# Designing a nanobody against toxin CcdB

The target is toxin CcdB from Rhodobacterales.

Target sequence: MESYKCCRAQELQHLRREARFAARQFPPVLMAKYDVFPNPSGDGFILDVQTDLLSDLNTRVVVPLLPQSSAPKAATRLNPTFEIDGRSVVMVTQFLAAVPIGILKSPIWKLDEEFEKITIAVDMLMQGF

Starting nanobody, numbered sequentially rather than by an antibody scheme: EVQLVESGGGLVQPGGSLRLSCAASGGTLGRAVTGWFRQAPGKEREFVAAIRISSGRTAYADSVKGRFTISADNSKNTAYLQMNSLKPEDTAVYYCAKPNPDNEYDWGQGTLVTVSS

The two are predicted to dock like this:
């Protein structure tokens, strides 16, 4: 298929970055629970808290990880802090939301080693303990 | 601030093998995904292989499946690309990459692989 679809132009594609998506991005099949993604809307990140047993859904349940300057006043167990690639962030568990999987691009970090704090925070939100 | 340095490129005959390394400094390689892209002369940079370091789950471009193997050694903060059964079409500059917090990629400077008799 290399040539007959390429008739659409060709050398100009090398000057534009659009053809870039399949060529310049990691495949999304590498996502998992506890992955950290860049926040598409601003500062901070998004933490995936959905079980891998539900990977086939077209949404993921996520929680914002906000810089302390942008985060609400933190509650002890509800809002743990983490360091993401040298940046200090707060897990704002009460802002939990479901998002379309298409907005989750490439994970930049993973907080699986922090699973106890994350589990406690989600349990505080959902169960009160 | 993460710096990625590729090594292991060179000239090799068709059917030969090379092993590329990507060493990370100024940050960790092993927190999410990392992988390899390549760019042949006159072509766009294209995906080659990626690994999710914590689980070992991998993904490959169709053109390299069965011939290339990606791996990582978290204790050495290094990812590797074992390239077997090399073909002239594999000639390219190979770049390692990882996603960064600004929704972009950190790229190495590249290592040239030439497959030619």
């Amino acid at each position: 298929m290399e040539s007959y679809k390429c008739c659409r132009a060709q050398e100009l594609q090398h000057l534009r970055r659009e053809a870039r998506f399949a060529a310049r991005q990691f495949p999304p099949v590498l996502m998992a629970k506890y992955d950290v993604f860049p926040n598409p809307s601003g500062d901070g990140f998004i933490l995936d808290v959905q079980t891998d047993l539900l990977s086939d859904l077209n949404t993921r349940v996520v929680v914002p990880l906000l810089p302390q300057s942008s985060a609400p006043k933190a509650a002890t167990r509800l809002n743990p802090t983490f360091e993401i690639d040298g940046r200090s962030v707060v897990m704002v568990t009460q802002f939990l939301a479901a998002v379309p999987i298409g907005i989750l691009k490439s994970p930049i970090w993973k907080l699986d080693e922090e699973f106890e704090k994350i589990t406690i925070a989600v349990d505080m939100l959902m169960q009160g303990f | 601030e993460v710096q990625l340095v590729e090594s292991g490129g060179g000239l090799v005959q068709p059917g030969g093998s090379l092993r590329l390394s990507c060493a990370a400094s100024g940050g960790t390689l092993g927190r999410a995904v990392t992988g390899w892209f390549r760019q042949a002369p006159g072509k766009e940079r294209e995906f080659v292989a990626a690994i999710r370091i914590s689980s070992g789950r991998t993904a490959y471009a169709d053109s390299v499946k069965g011939r290339f193997t990606i791996s990582a050694d978290n204790s050495k903060n290094t990812a590797y690309l074992q390239m077997n059964s090399l073909k002239p079409e594999d000639t390219a500059v190979y770049y390692c990459a990882k996603p960064n917090p600004d929704n972009e990629y950190d790229w190495g400077q590249g290592t040239l692989v030439t497959v030619s008799s």

All structures and binding effects here are model predictions, so experiments might show something different.

## Candidate 1

What do A97I, P101E and Y105I do to the starting nanobody?

They are expected to hurt badly, so the starting design remains the template. In its CDR3, P101 rests against target F45 and R87, while Y105 lies against target Q25 and F26 and hydrogen-bonds to S106 and the F26 backbone. Binder A97 only grazes target F26. The candidate cannot be placed reliably, but losing the tyrosine's ring and hydroxyl is one plausible cost.

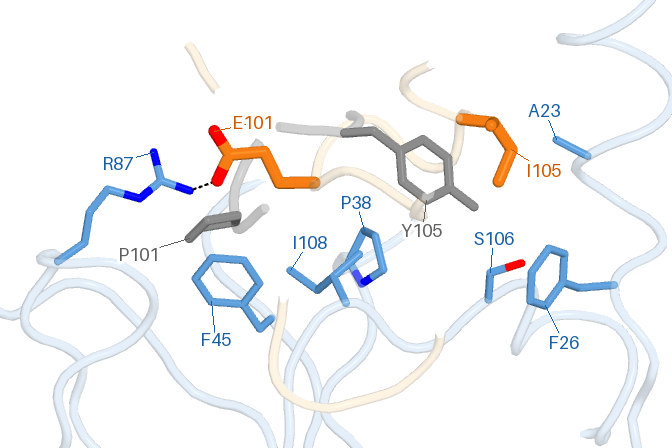
Binder mutations P101E and Y105I, with old side chains in gray and new ones in orange, near target F26, F45, R87 and S106 in blue. Here and below, any dashes link polar atoms that lie close in one sampled model; a bond that most other predictions lack is treated as absent in the text.

## Candidate 2

How does the design fare with T28S and R57M?

Predicted affinity is about the same, and the template is kept. Neither threonine nor serine at CDR1 position 28 makes lasting contact. In CDR2, R57 hydrogen-bonds to the backbone of target V29, whereas M57 leans on target L30. The nonpolar contact may roughly compensate for the polar one.

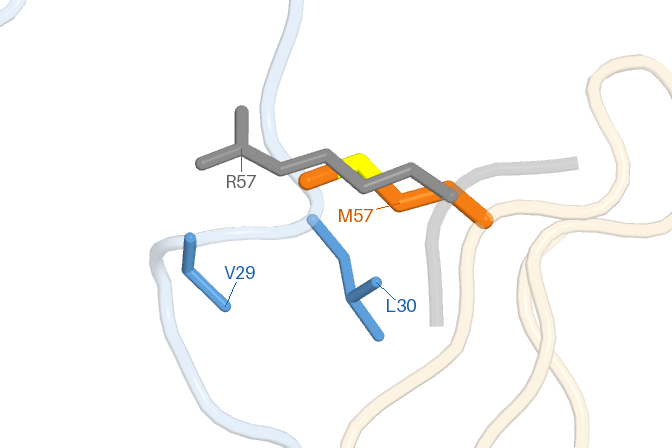
Binder mutation R57M beside target V29 and L30.

## Candidate 3

What happens with V33Y, G35F and A59V?

This candidate scores below the template and is dropped. Binder V33 in CDR1 fits against target F26, L30 and P107, G35 skims target F26, and A59 in CDR2 meets target P27 and L30. All the replacements are larger and may crowd this hydrophobic patch, though there is no dependable structure to confirm it.

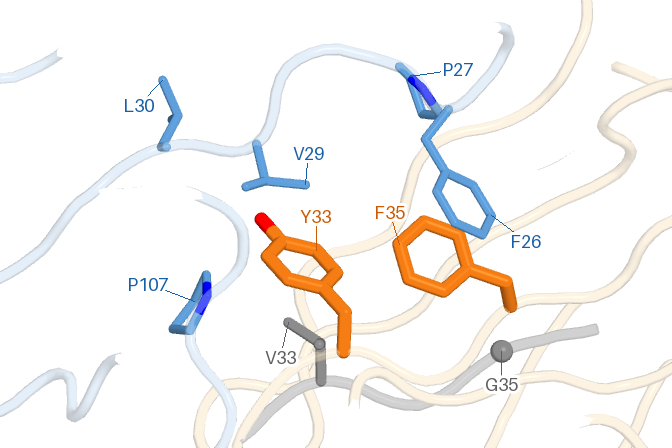
Binder mutations V33Y and G35F near target F26, L30 and P107.

## Candidate 4

What is the effect of T34N with P101F?

The pair is expected to help, and this becomes the template. At CDR3 position 101, phenylalanine keeps proline's contacts with target F45 and R87 and also reaches I84, D85, I108 and W109. Elsewhere, binder R52 settles against target L30, and binder S54 loses contact with target K110. CDR1 position 34 hardly touches the target either way, so the ring filling a largely hydrophobic pocket is the likelier explanation, although the mutations are not separated here.

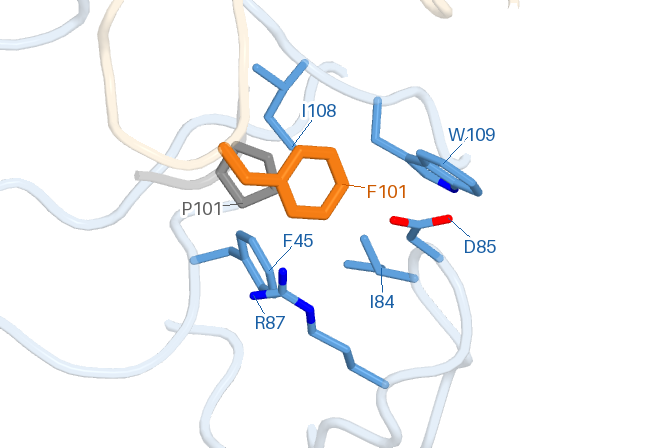
Binder mutation P101F among target F45, I84, R87, I108 and W109.

## Candidate 5

Where do R57N, N100D and N103D leave the design?

Predicted affinity is much lower, so none is kept. In the template, R57 contacts target V29, while in CDR3, N100 brushes target P38 and I108 and N103 rests on target P38 and K105. The new binding geometry is uncertain. Adding negative charges to a loop that already carries D102 and E104 might disturb its shape or make it costlier to bury.

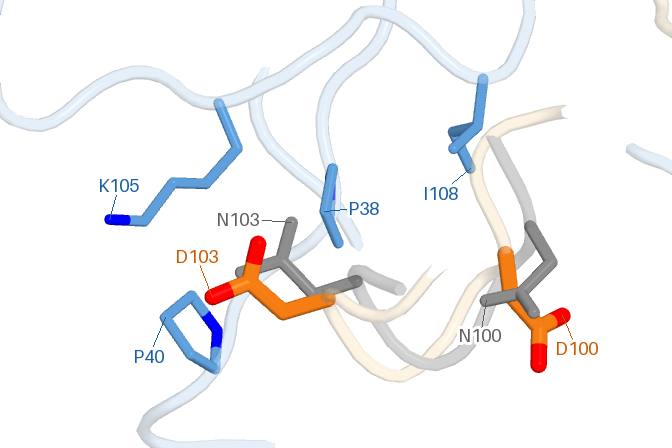
Binder mutations N103D and N100D near target P38, K105 and I108.

## Candidate 6

How do R57Y and F101Y compare with the template?

Together they score below it and are discarded. Binder Y57 lies against target V29 and L30 but lacks arginine's hydrogen bond to the V29 backbone. Binder Y101 gains a hydrogen bond to target D85 while losing the packing with F45, I84 and W109. The hydroxyl may draw the ring away from those hydrophobic residues, though either mutation could be responsible.

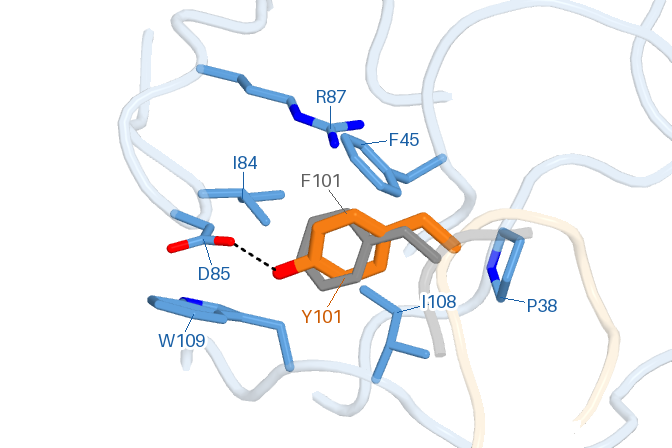
Binder mutation F101Y with target F45, I84, D85 and W109.

## Candidate 7

What follows from R52K and F101R?

They are expected to hurt severely, and the template stands. Its R52, in CDR2, forms a salt bridge with target D35 and a hydrogen bond to the L30 backbone. Lysine keeps the charge but may not span both partners, while R101 brings a charge to a hydrophobic pocket beside target R87. Both explanations are tentative, since no reliable complex emerges.

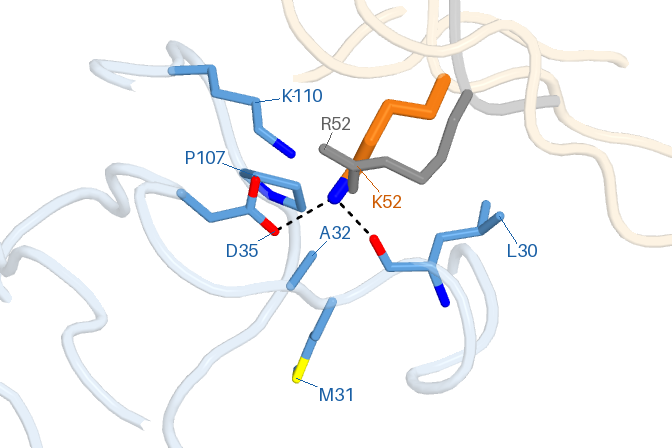
Binder mutation R52K near target L30, D35 and K110.

## Candidate 8

What if G35T is combined with R57Y?

The candidate scores far below the template and is set aside. Its placement on the target is unresolved. Binder R57Y removes the arginine that bonds to target V29, but candidate 6 still docks with that mutation. This casts suspicion on G35T, which adds a branched side chain close to target F26, where room may be scarce.

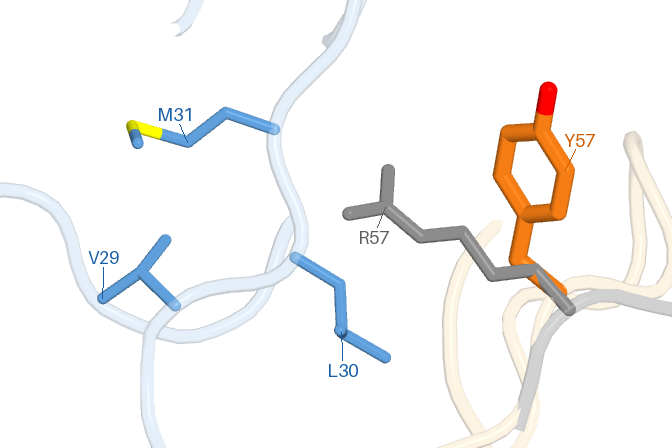
Binder mutation R57Y beside target V29, L30 and M31.

## Candidate 9

How does the design respond to R52Y and T58L in CDR2?

Predicted affinity is far lower, and neither mutation carries forward. Binder T58 has only a glancing contact with target L30, whereas R52 engages both L30 and D35. Tyrosine cannot replace the salt bridge, which is a plausible cause, although the candidate yields no trustworthy structure.

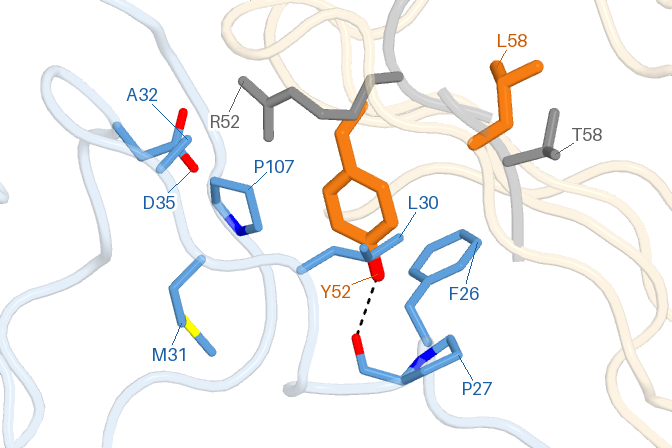
Binder mutations R52Y and T58L near target P27, L30 and D35.

## Candidate 10

What comes of V33L and N34V in CDR1?

They are expected to hurt greatly, so the template is unchanged. Binder L33 meets target F26, L30 and P107 just as valine does, and position 34 still only grazes F26. Binder P99 loses contact with target I108, but a potentially repulsive approach of binder R45 to target R24 also disappears. These contacts do not explain so large a drop.

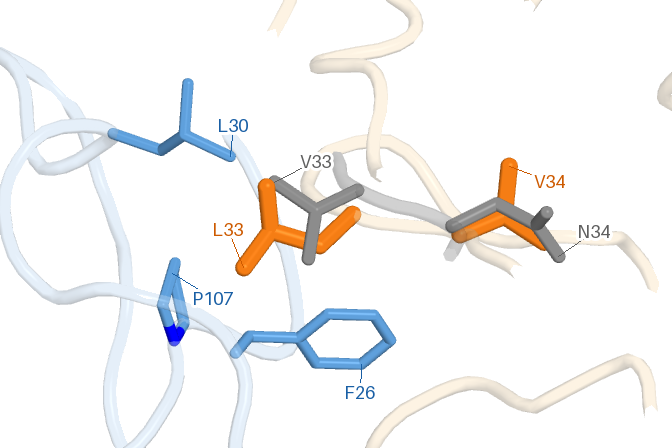
Binder mutations V33L and N34V with target F26, L30 and P107.

## Candidate 11

How do A50T and F101N affect the prediction?

The result scores far below the template and is not kept. Binder A50 in CDR2 sits against target F26, where threonine may be too bulky or polar. Asparagine at 101 gives up the broad ring that covers target F45, I84, I108 and W109. With no credible bound arrangement, either change could account for the loss.

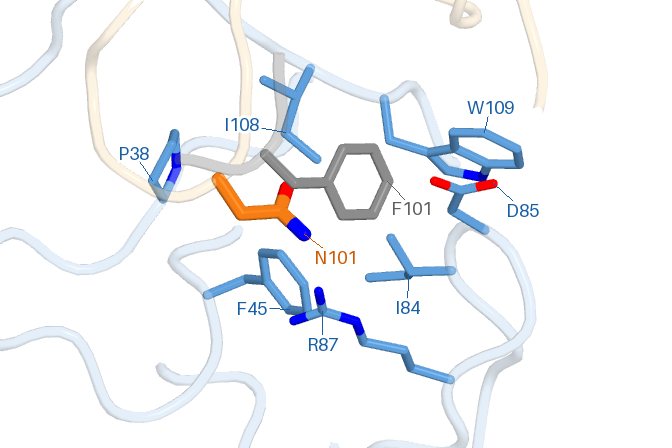
Binder mutation F101N among target F45, I84, I108 and W109.

## Candidate 12

What do A32V, T58D and Y105H do together?

Predicted affinity is much higher, and all three enter the template. In CDR1, V32 extends alanine's contact with target P107 to I108 and W109, plausibly burying more nonpolar surface. Binder D58 hardly touches the target, but its neighbor R57 gains hydrogen bonds to the backbone of target L30 and M31. Binder H105 stays against target F26 and bonds to the R24 backbone, replacing tyrosine's bonds to F26 and S106. Framework residue F47 loses its contact with target F26. No single mutation can be given the credit.

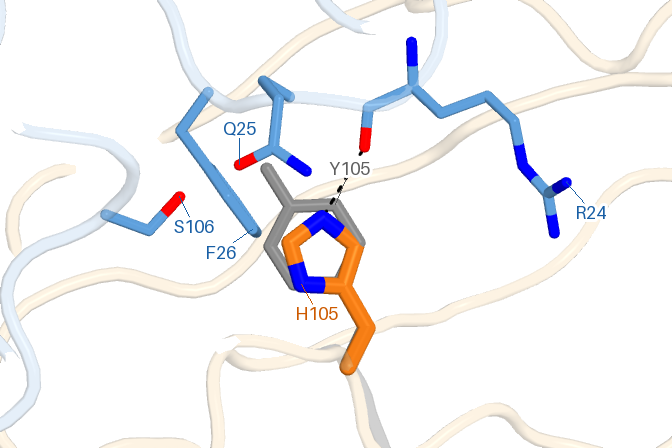
Binder mutation Y105H near target R24, Q25, F26 and S106.

## Candidate 13

What happens when N34T and H105Y restore two starting residues?

This candidate scores above the template and replaces it. Binder Y105 gives up histidine's bond to target R24, recovers those to S106 and the F26 backbone, and nestles against target Q25, F26, K105 and S106. Binder F47 returns to target F26, while binder S54 and N103 gain hydrogen bonds to target K110 and K105, respectively. Since position 34 remains peripheral, tyrosine probably fits better than histidine, suggesting that the previous gain comes from A32V, T58D or both.

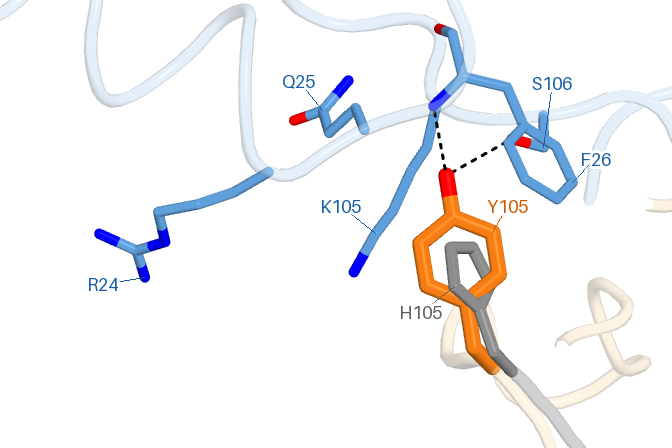
Binder mutation H105Y with target Q25, F26, K105 and S106.

## Candidate 14

Where does a candidate with V32N and G35W land?

It scores far below the template, which is retained. Binder V32 lies along target P107, I108, W109 and K110, a stretch that may suit a polar amide poorly. Tryptophan at binder position 35 adds great bulk near target F26. No bound structure is convincing, as with the earlier candidates that replace this glycine.

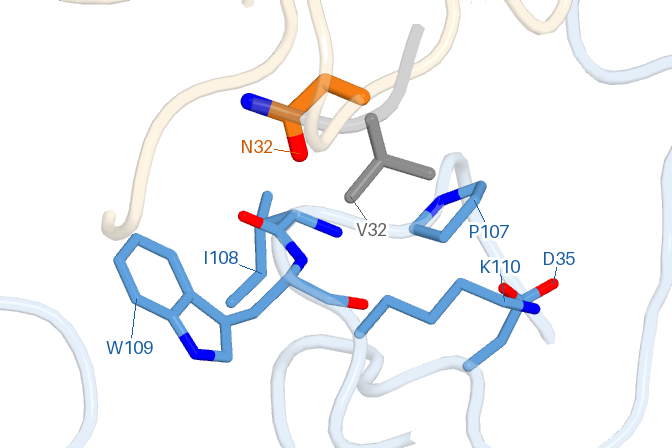
Binder mutation V32N beside target P107, I108, W109 and K110.

## Candidate 15

What is predicted for V32P with F101P?

The prolines are expected to hurt substantially and are rejected. Binder P32 keeps contact with target P107, I108 and W109 but loses K110. Binder P101 merely skims the pocket around target F45 and I108 that phenylalanine fills. The hydrogen bonds from binder S54 and N103 also vanish, as does a salt bridge from binder E104 to target K105. Alongside candidate 4, this supports a role for the ring, though P32 may share the blame.

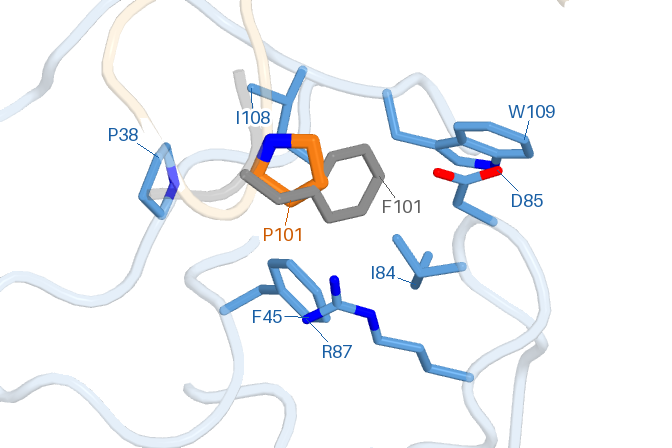
Binder mutation F101P among target F45, I84, R87 and I108.

## Candidate 16

How do A59F and P99I perform?

Predicted affinity is sharply lower, so the template stays. Binder F59 adds target P27 and V29 to alanine's contact with L30. In CDR3, I99 adds target F26 and K105 to proline's contacts with S106 and I108. However, binder E104 loses its salt bridge, and binder Y105 loses packing against target Q25 and K105. The added bulk, or the loss of proline's rigidity, may displace interactions worth more than those gained.

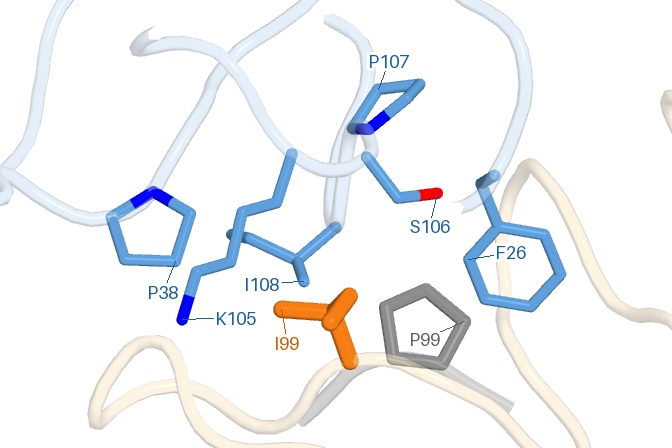
Binder mutation P99I near target F26, K105, S106 and I108.

## Candidate 17

What results from R52L and Y105D?

The pair scores far below the template and is not adopted. Leucine cannot reproduce binder R52's salt bridge to target D35 or its hydrogen bond to L30. Aspartate lacks the ring and reach that let binder Y105 engage target F26 and S106. Both losses may matter, but the candidate's own contacts cannot be modelled with confidence.

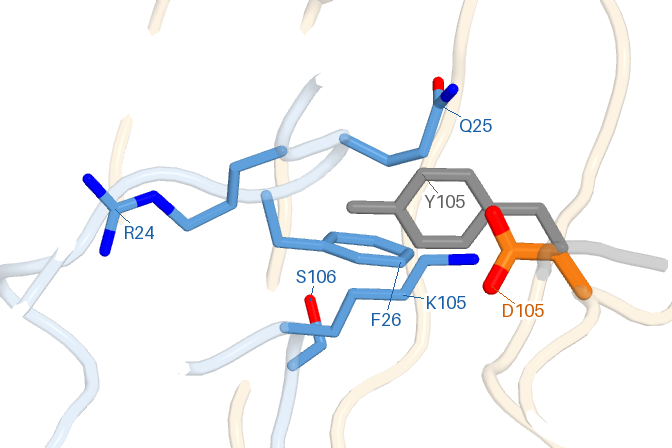
Binder mutation Y105D near target Q25, F26, K105 and S106.

## Which design comes out on top?

Candidate 13 does, with a confidently modelled interface and much higher predicted affinity than the starting nanobody. Its net mutations are A32V, T58D and P101F.

Final sequence: EVQLVESGGGLVQPGGSLRLSCAASGGTLGRVVTGWFRQAPGKEREFVAAIRISSGRDAYADSVKGRFTISADNSKNTAYLQMNSLKPEDTAVYYCAKPNFDNEYDWGQGTLVTVSS

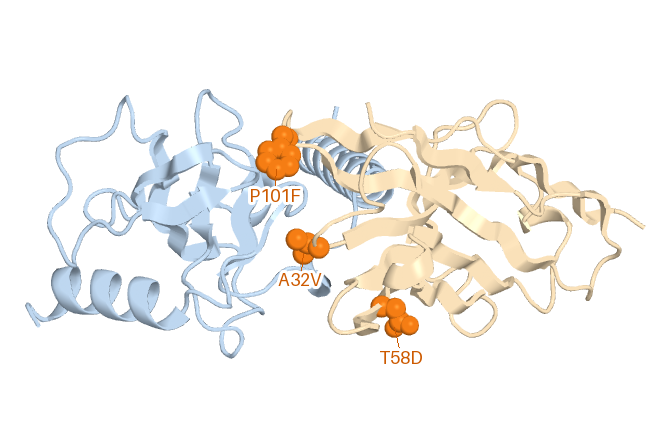
The final complex, with the target in pale blue, the binder in pale orange and side chains that differ from the start as orange spheres.

## What does this target want from a binder?

Because every candidate combines mutations, the preferences at single positions are inferences. The predictions favor two aromatic anchors in CDR3: phenylalanine at 101 for the pocket formed by target F45, I84, I108 and W109, and tyrosine at 105 for packing and hydrogen bonding around target F26 and S106. They also favor valine at binder position 32, along target P107 to K110, and arginine at 52, linking target D35 with the L30 backbone. Binder D58 belongs to the best design, but its own contribution is unclear, and position 57 appears to tolerate methionine.

Around target F26 and L30, the predictions favor keeping binder V33, G35, A50 and A59 small, next to the framework rings of F37 and F47, and retaining P99 in CDR3. They disfavor extra bulk at those small positions, polar or charged residues at 101, replacement of R52, and added negative charge at 100 and 103.